Q: One aspartate on a target helix faces two binder arginines at once. The target is a DUF1320 domain-containing protein from Alphaproteobacteria, possibly just one domain of it, and the binder is a nanobody, numbered sequentially.

Target: MAYADQSAMEKRFKDLELIELTNQDDPHAATVNAAELQVALDDASAEIDAMLGSRYPVPLNPAPAVIERLCCDIARYLLFSGKAPEEVQKRYDDAHKLLKRMATGDVALGSEVVANNTGPTFQAHPLAFNEKELFS

Starting nanobody: EVQLAESGGGLVEPGGSLRLSCAASGRISRIIFMGWGRQAPGKQRELVATIVRGGHTDYVDSVKGRFTISRDNAKNTVYLQMNSLKPEDTAVYYCNAVVRTRGGELQKSWGQGTQVTVSS

The two are predicted to dock like this:
């Protein structure tokens, strides 16, 4: 599940841009390719989880509105197949700067998000544990 | 579908260095995230270092300035250069990745672990 959807992207970016970015092999496309957009949103959400997982239980639920915005900026960047325009690159980099500050505690995520009280931790995937090490 | 192979662990004296490698293989479309966690005896597993697709990195405070994560995208391989090792760095180090498979799924994977022991 992604932190943003197609409606969130359409509120923030021009329709023509989204149509072109999600249909790079079809110059005649008239609508957003929803499947391509969803992949970008899902990948952006995975990047957010990777950056926040040191401090917060991920995926965030509920996710604050700021996370939706960052997901949109990251997803837009990810849709470019080559070098992104300078403005797109800057918004991507700024999103990661803000995520890093959230992960270190310099910026709060809002009252509905509870940080892990033990600092940076990660839940072990059950298949990663050796049974001999699970005795305690 | 996607498998992670770690190497580079071992025994080293305090102040020494090791370089861990983790290669991802299988039906990979793109790597979203690769990173390293560690688990010391009697402690919970902790995240150590991460690198995301766009190249941004993060480190737990206890290793900043001593450890460096890097990536070779052509080989789907991530490295952890560990310098100025201390006894408290002794742990099993696990590679972790989130990848988009060629089948279209996001897959979260863990490696088998490689032991790092720092002792005098």
């Amino acid at each position: 599940m992604a932190y943003a959807d197609q409606s969130a992207m359409e509120k923030r970016f021009k329709d023509l841009e989204l149509i072109e970015l999600t249909n790079q092999d079809d110059p005649h496309a008239a609508t957003v390719n929803a499947a391509e957009l969803q992949v970008a949103l899902d990948d952006a959400s995975a990047e957010i989880d990777a950056m926040l997982g040191s401090r917060y239980p991920v995926p965030l639920n509920p996710a604050p509105a700021v996370i939706e915005r960052l997901c949109c900026d990251i997803a837009r960047y990810l849709l470019f197949s080559g070098k992104a325009p300078e403005e797109v690159q800057k918004r991507y980099d700024d999103a990661h700067k803000l995520l890093k500050r959230m992960a270190t505690g310099d910026v709060a995520l809002g009252s509905e998000v509870v940080a892990n009280n033990t600092g940076p931790t990660f839940q072990a995937h059950p298949l990663a544990f050796n049974e001999k090490e699970l005795f305690s | 579908e996607v498998q992670l192979a770690e190497s580079g662990g071992g025994l080293v004296e305090p102040g020494g260095s090791l370089r861990l490698s983790c290669a991802a293989s299988g039906r990979i479309s793109r790597i979203i995230f690769m990173g390293w966690g560690r688990q010391a005896p009697g402690k919970q597993r902790e995240l150590v270092a991460t690198i995301v697709r766009g190249g941004h990195t993060d480190y737990v405070d206890s290793v900043k300035g001593r450890f460096t994560i890097s990536r070779d995208n052509a080989k789907n391989t991530v490295y952890l250069q560990m310098n100025s090792l201390k006894p408290e760095d002794t742990a099993v180090y696990y590679c972790n990745a989130v990848v988009r498979t060629r089948g279209g799924e996001l897959q979260k994977s863990w490696g088998q672990g490689t032991q790092v022991t720092v002792s005098s």

How do they meet?

A: That aspartate is target D43, paired with binder R30 and R100. CDR1 lies against its helix, and CDR2 reaches another bearing Y92 and H96. All structures and binding changes here are computed predictions, not measurements. Each step modifies the reference, the best design so far.

Q: The first step is R30K+I32V+R53K+R100T. Besides the two salt bridges, binder I32 rests on target D43, A46 and E47, and binder R53 grazes D43, E47 and L78. Is predicted binding tighter or looser?

A: Looser, with no reliable placement of the nanobody. Changing both arginines at D43 may be costly, but the four substitutions cannot be separated.

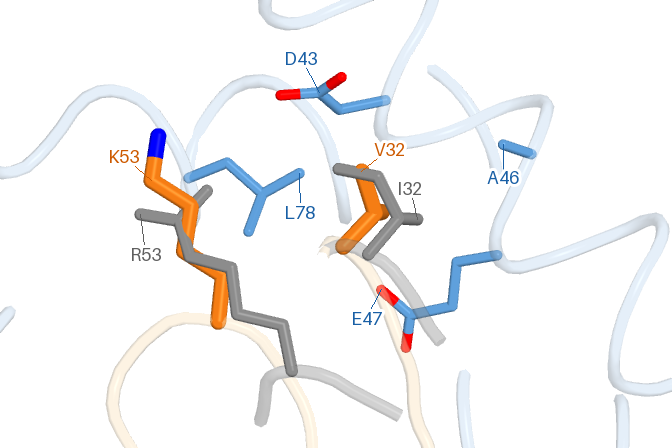
I32V and R53K near target D43, A46, E47 and L78, with old side chains gray, new ones orange and target residues blue. Throughout, dashed lines are the polar contacts of just the one model drawn; the text goes by what most predictions agree on, which may be fewer bonds.

Q: In CDR2, H56 lies against target Y92, D93 and H96 and hydrogen-bonds to D93. How does H56F compare with the reference in predicted binding?

A: Ahead of it, so it becomes the reference. The binder shifts and F56 settles against H96. A nonpolar ring apparently serves better here than the hydrogen bond.

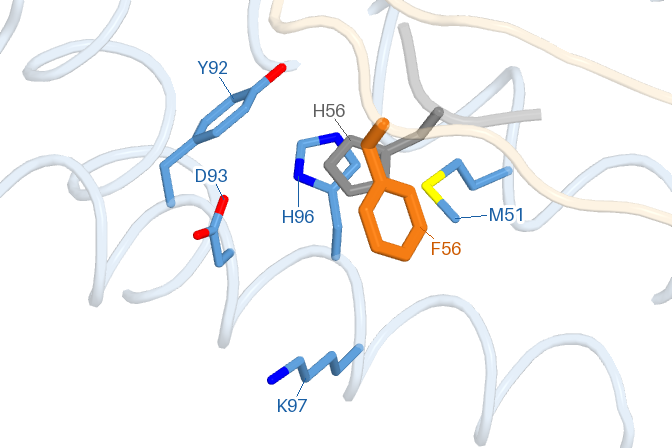
H56F beside target Y92, D93 and H96.

Q: Binder R30 pairs with target D43, F33 covers A50, and V98 and K108 brush A46 and H125 respectively. Does R30K+F33G+V98T+K108P impair predicted binding?

A: Yes, severely, and no dependable pose emerges. Glycine removes a ring and proline constrains CDR3, but neither can be singled out.

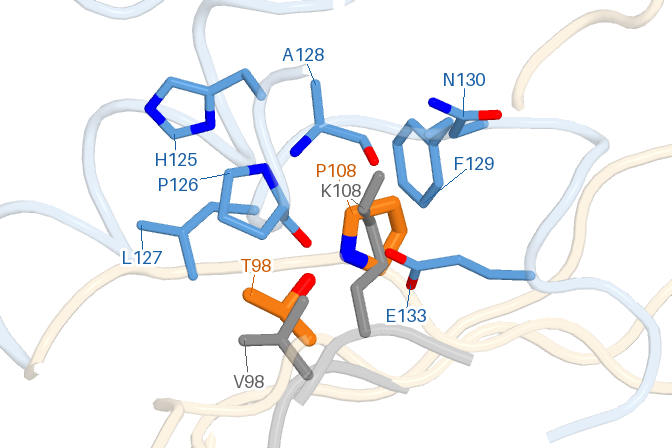
K108P and V98T, laid onto the earlier pose, near target H125, P126 and F129.

Q: R100, in CDR3, forms a salt bridge with target D43. Is binding expected to be tighter or looser with R100K?

A: Far looser, again without a trustworthy pose. Lysine keeps the charge, so arginine's reach or its flat, multiply hydrogen-bonding tip probably matters.

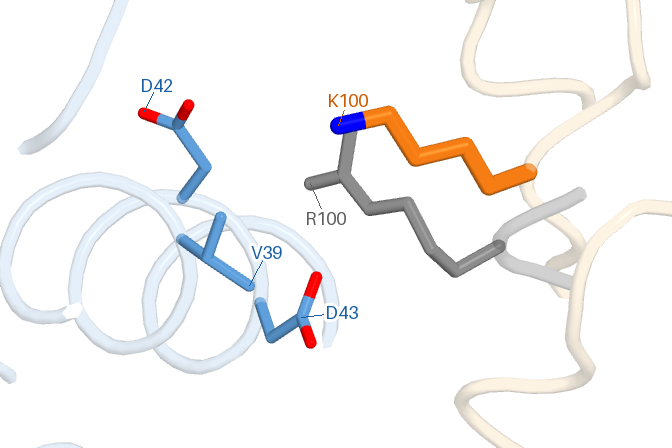
R100K near target V39, D42 and D43.

Q: V98, also in CDR3, only skims target A46. Where does V98A stand in predicted binding?

A: Ahead, and it is carried forward. A98 makes no lasting contact, but the binder shifts, bringing its L47, T50 and D58 against target G53, A50 and M51 respectively. The smaller side chain may allow better seating.

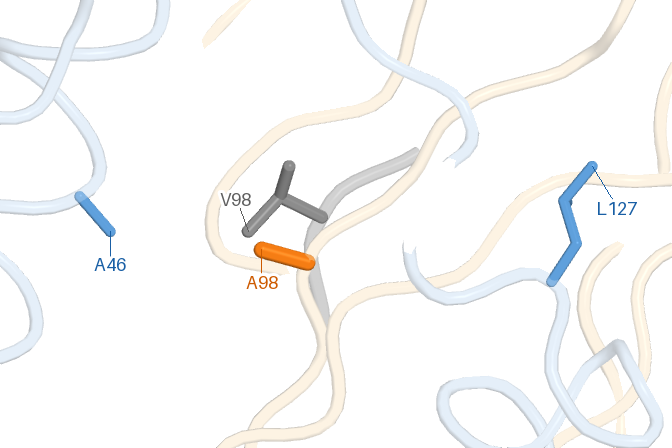
V98A near target A46 and L127.

Q: Binder T50 now rests on target A50. In CDR3, E105 has no regular partner, while Q107 and K108 graze target S136 and E133. Does T50M+E105S+Q107I+K108Y harm modelled binding?

A: Yes, and the nanobody sits differently. M50 touches target A50 and F122, Y108 lies on T118, G119 and P120, S105 brushes V58 and P59, and I107 has no stable contact. The new arrangement seems to offer less than the old.

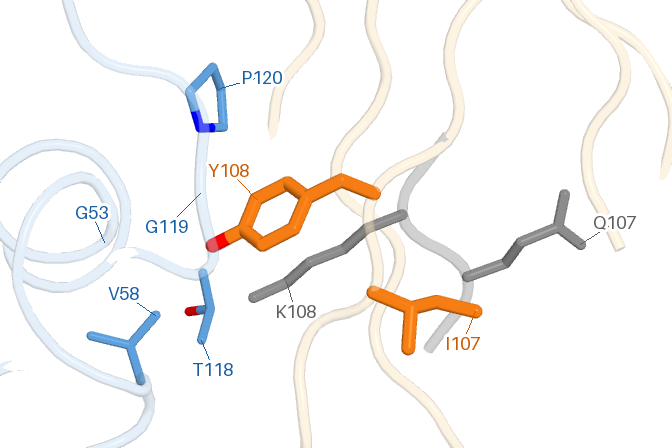
K108Y and Q107I near target T118, G119 and P120, with the old binder laid onto the new pose.

Q: The backbone of G54, in CDR2, hydrogen-bonds to target Y92. Tighter or looser predicted binding with G54S?

A: Looser. The serine leans on Y92 without that bond. As the binder shifts, its F56 loses contact with Y92, while its L47 and W110 gain target F129. In this setting, the losses at Y92 probably dominate.

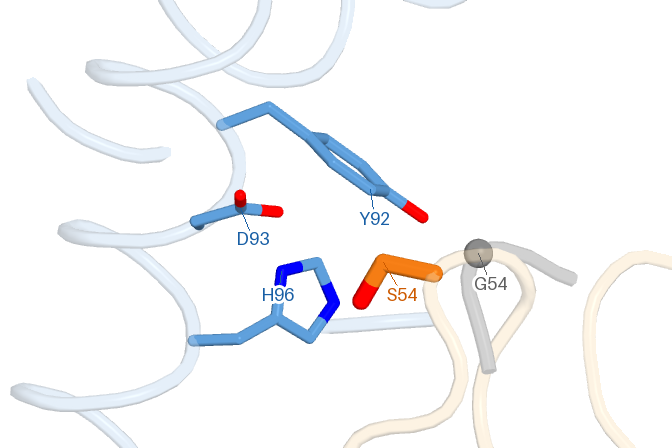
G54S beside target Y92, D93 and H96.

Q: D58, in CDR2, touches target M51 and hydrogen-bonds to target S54. How does D58I rank for predicted binding?

A: Above the reference, which it replaces. I58 lies against target K100 and A103. Binder L47 gains target S54, while binder T50 eases off A50. Isoleucine plausibly suits the alanine and the lysine's hydrocarbon stem better than a carboxylate suits its former spot.

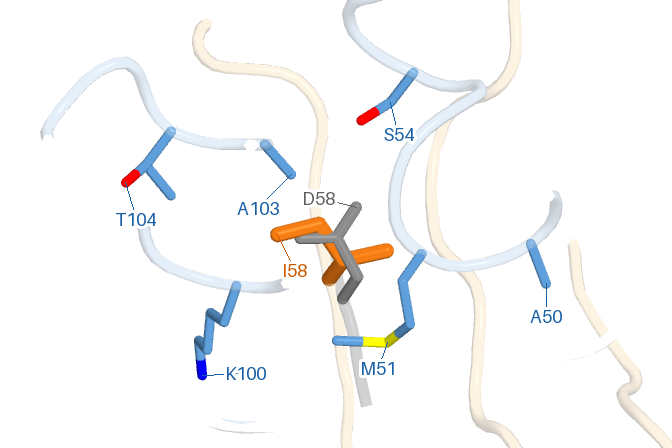
D58I among target M51, S54, K100 and A103.

Q: Next is R30S+I58V+Y59N+L106K. Binder R30 pairs with target D43, I58 meets K100 and A103, Y59 has no consistent contact, and L106 skims D42, D43 and A46. Does predicted binding suffer?

A: It does. S30 and N59 hold nothing steadily, V58 touches target M51 instead, and K106 just reaches A46. Binder L47 loses target S54. New salt bridges, from binder R53 and D61 to target D43 and R55, apparently fail to compensate.

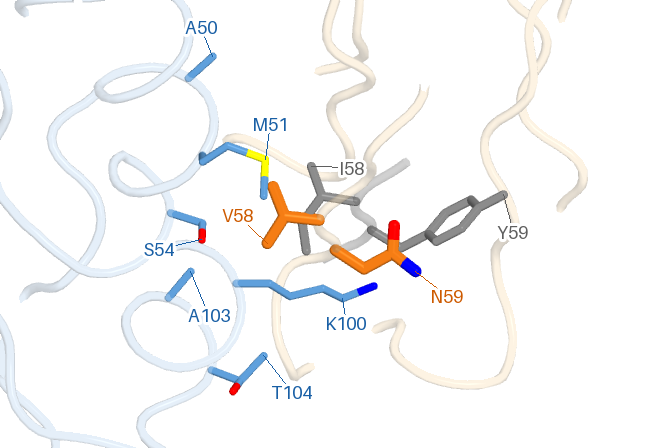
I58V and Y59N near target M51, K100 and A103.

Q: F33, in CDR1, covers target A50. Is modelled binding tighter or looser with F33T?

A: Neither, really, so the reference stays. T33 touches target E47 and A50. The binder shifts: its T50 regains A50, R100 meets V39 and K108 pairs with D49, but I32 loses A46. Gains and losses seem to cancel.

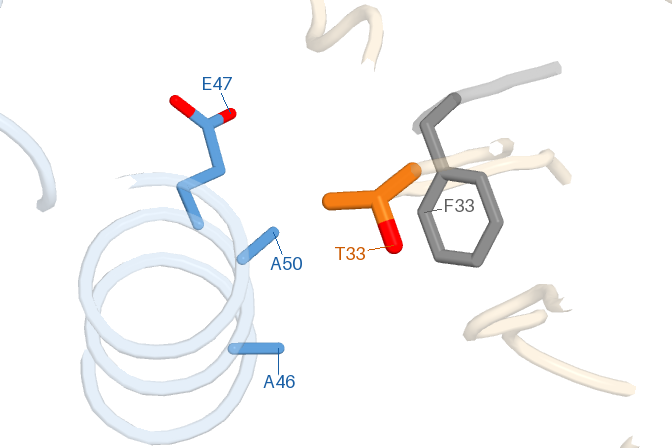
F33T beside target A46, E47 and A50.

Q: Binder R30 still pairs with target D43, F33 covers A50, T50 grazes A50, and G54 bonds to Y92. How does R30Y+F33T+T50P+G54S fare in predicted binding?

A: Far ahead, making it the new reference. Y30 lies against target D43 and hydrogen-bonds to it, T33 meets E47 and A50, and P50 rests on A50 and M51. Binder S54 both touches and hydrogen-bonds to Y92, and binder V52 gains H96. Separately, F33T is neutral and G54S unfavorable, so the gain presumably comes from R30Y, T50P or the combination in its shifted pose.

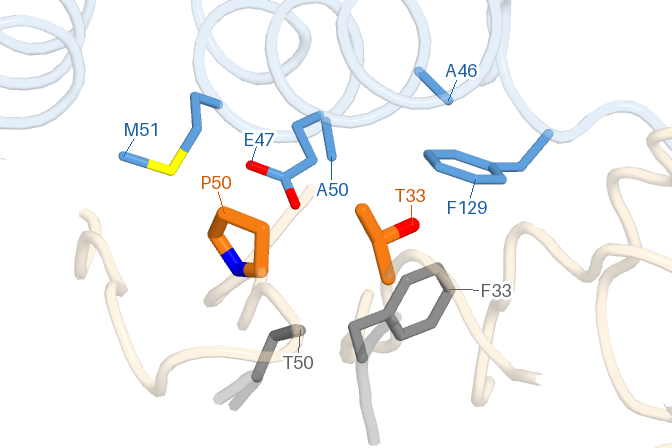
F33T and T50P near target E47, A50 and M51.

Q: I32, in CDR1, sits against target D43 and A46. Is I32S predicted to impair binding?

A: Yes, badly. The pose changes, and S32 only brushes D42, D43 and A46. A small polar group likely cannot fill the space isoleucine occupies against this helix.

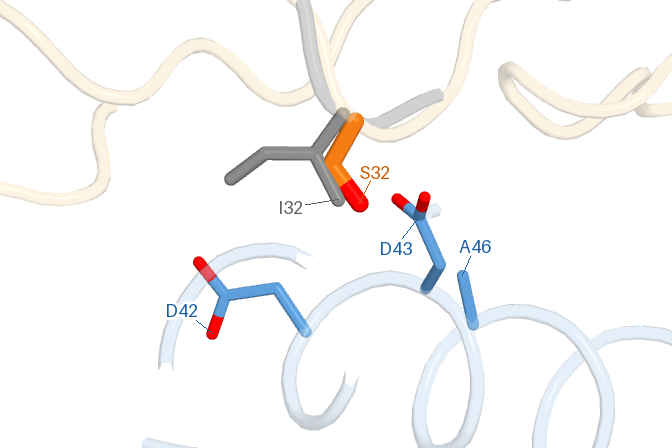
I32S near target D42, D43 and A46, with the old binder laid onto the new pose.

Q: L106, in CDR3, lightly touches those same three target residues. Tighter or looser with L106V, by prediction?

A: Looser. V106 keeps no regular contact, and the nanobody binds in another pose. Leucine's slight contacts do not readily explain this.

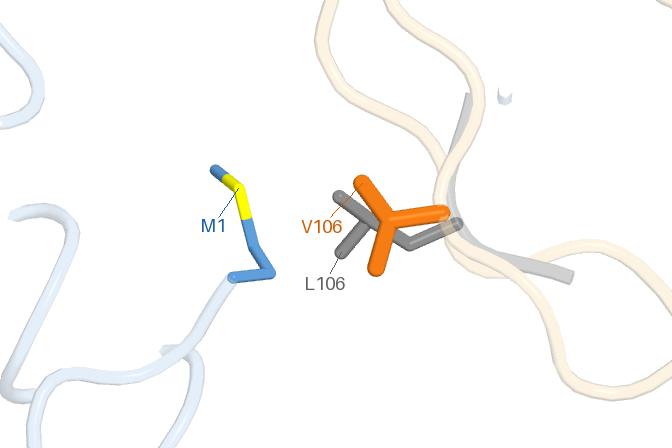
L106V with target M1, the old binder laid onto the new pose.

Q: Binder R100 still pairs with target D43. How does R100K compare with the present reference in computed binding?

A: Far behind. The binder shifts, though the lysine does form the salt bridge. The contact alone does not explain the loss, which again suggests that arginine's shape matters.

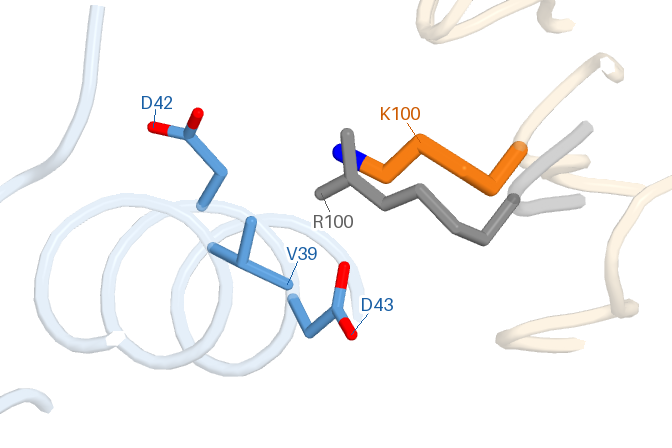
R100K beside target V39, D42 and D43.

Q: Does R100N, replacing that same partner of D43, weaken predicted binding?

A: Yes, greatly. N100 has no steady partner, and the binder shifts. Its L47 leaves target S54, its own S54 loses the hydrogen bond to Y92, and F56 comes off Y92. The arginine may help position the whole binding face.

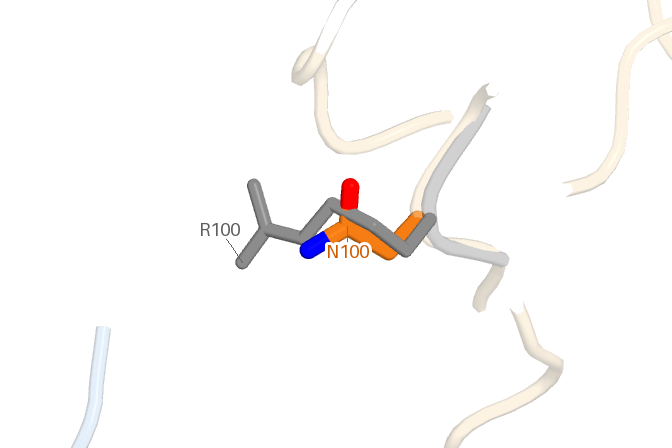
R100N, with the old binder laid onto the new pose and no target residue close enough to draw.

Q: Which design is best overall?

A: The one carrying R30Y+F33T+T50P+G54S+H56F+D58I+V98A. It is predicted to bind far better than the start, with a confidently modelled interface.

Final nanobody: EVQLAESGGGLVEPGGSLRLSCAASGRISYIITMGWGRQAPGKQRELVAPIVRSGFTIYVDSVKGRFTISRDNAKNTVYLQMNSLKPEDTAVYYCNAAVRTRGGELQKSWGQGTQVTVSS

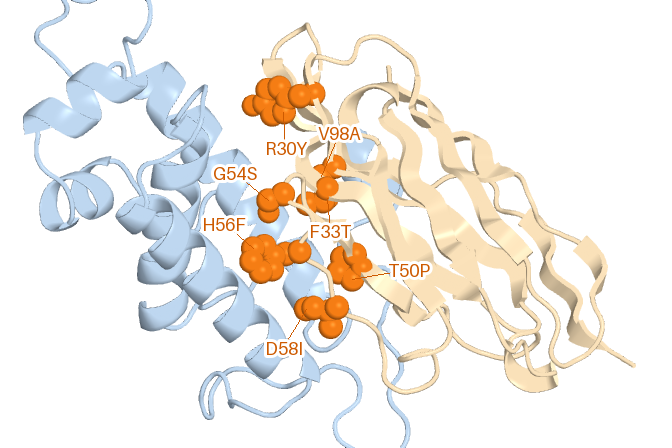
The whole final complex, target pale blue and binder pale orange, with side chains that differ from the start as orange spheres.

Q: What does this target want from a binder?

A: The predictions favor surrounding target D43 with arginine at binder position 100 and a sizeable hydrophobic residue, isoleucine, at 32. They favor phenylalanine at 56 against target Y92, D93 and H96, isoleucine at 58 against M51, K100 and A103, and a small residue at 98.

Binder Y30, T33, P50 and S54 are favored as a set, hydrogen-bonding to target D43 and Y92 and fitting compactly over A50. Binder V52, L47 and W110 add nonpolar contact, and K108 pairs with target D49, though none of these is tested alone.

The predictions argue against lysine or asparagine at binder position 100, serine at 32, valine at 106, and serine at 54 without its accompanying substitutions.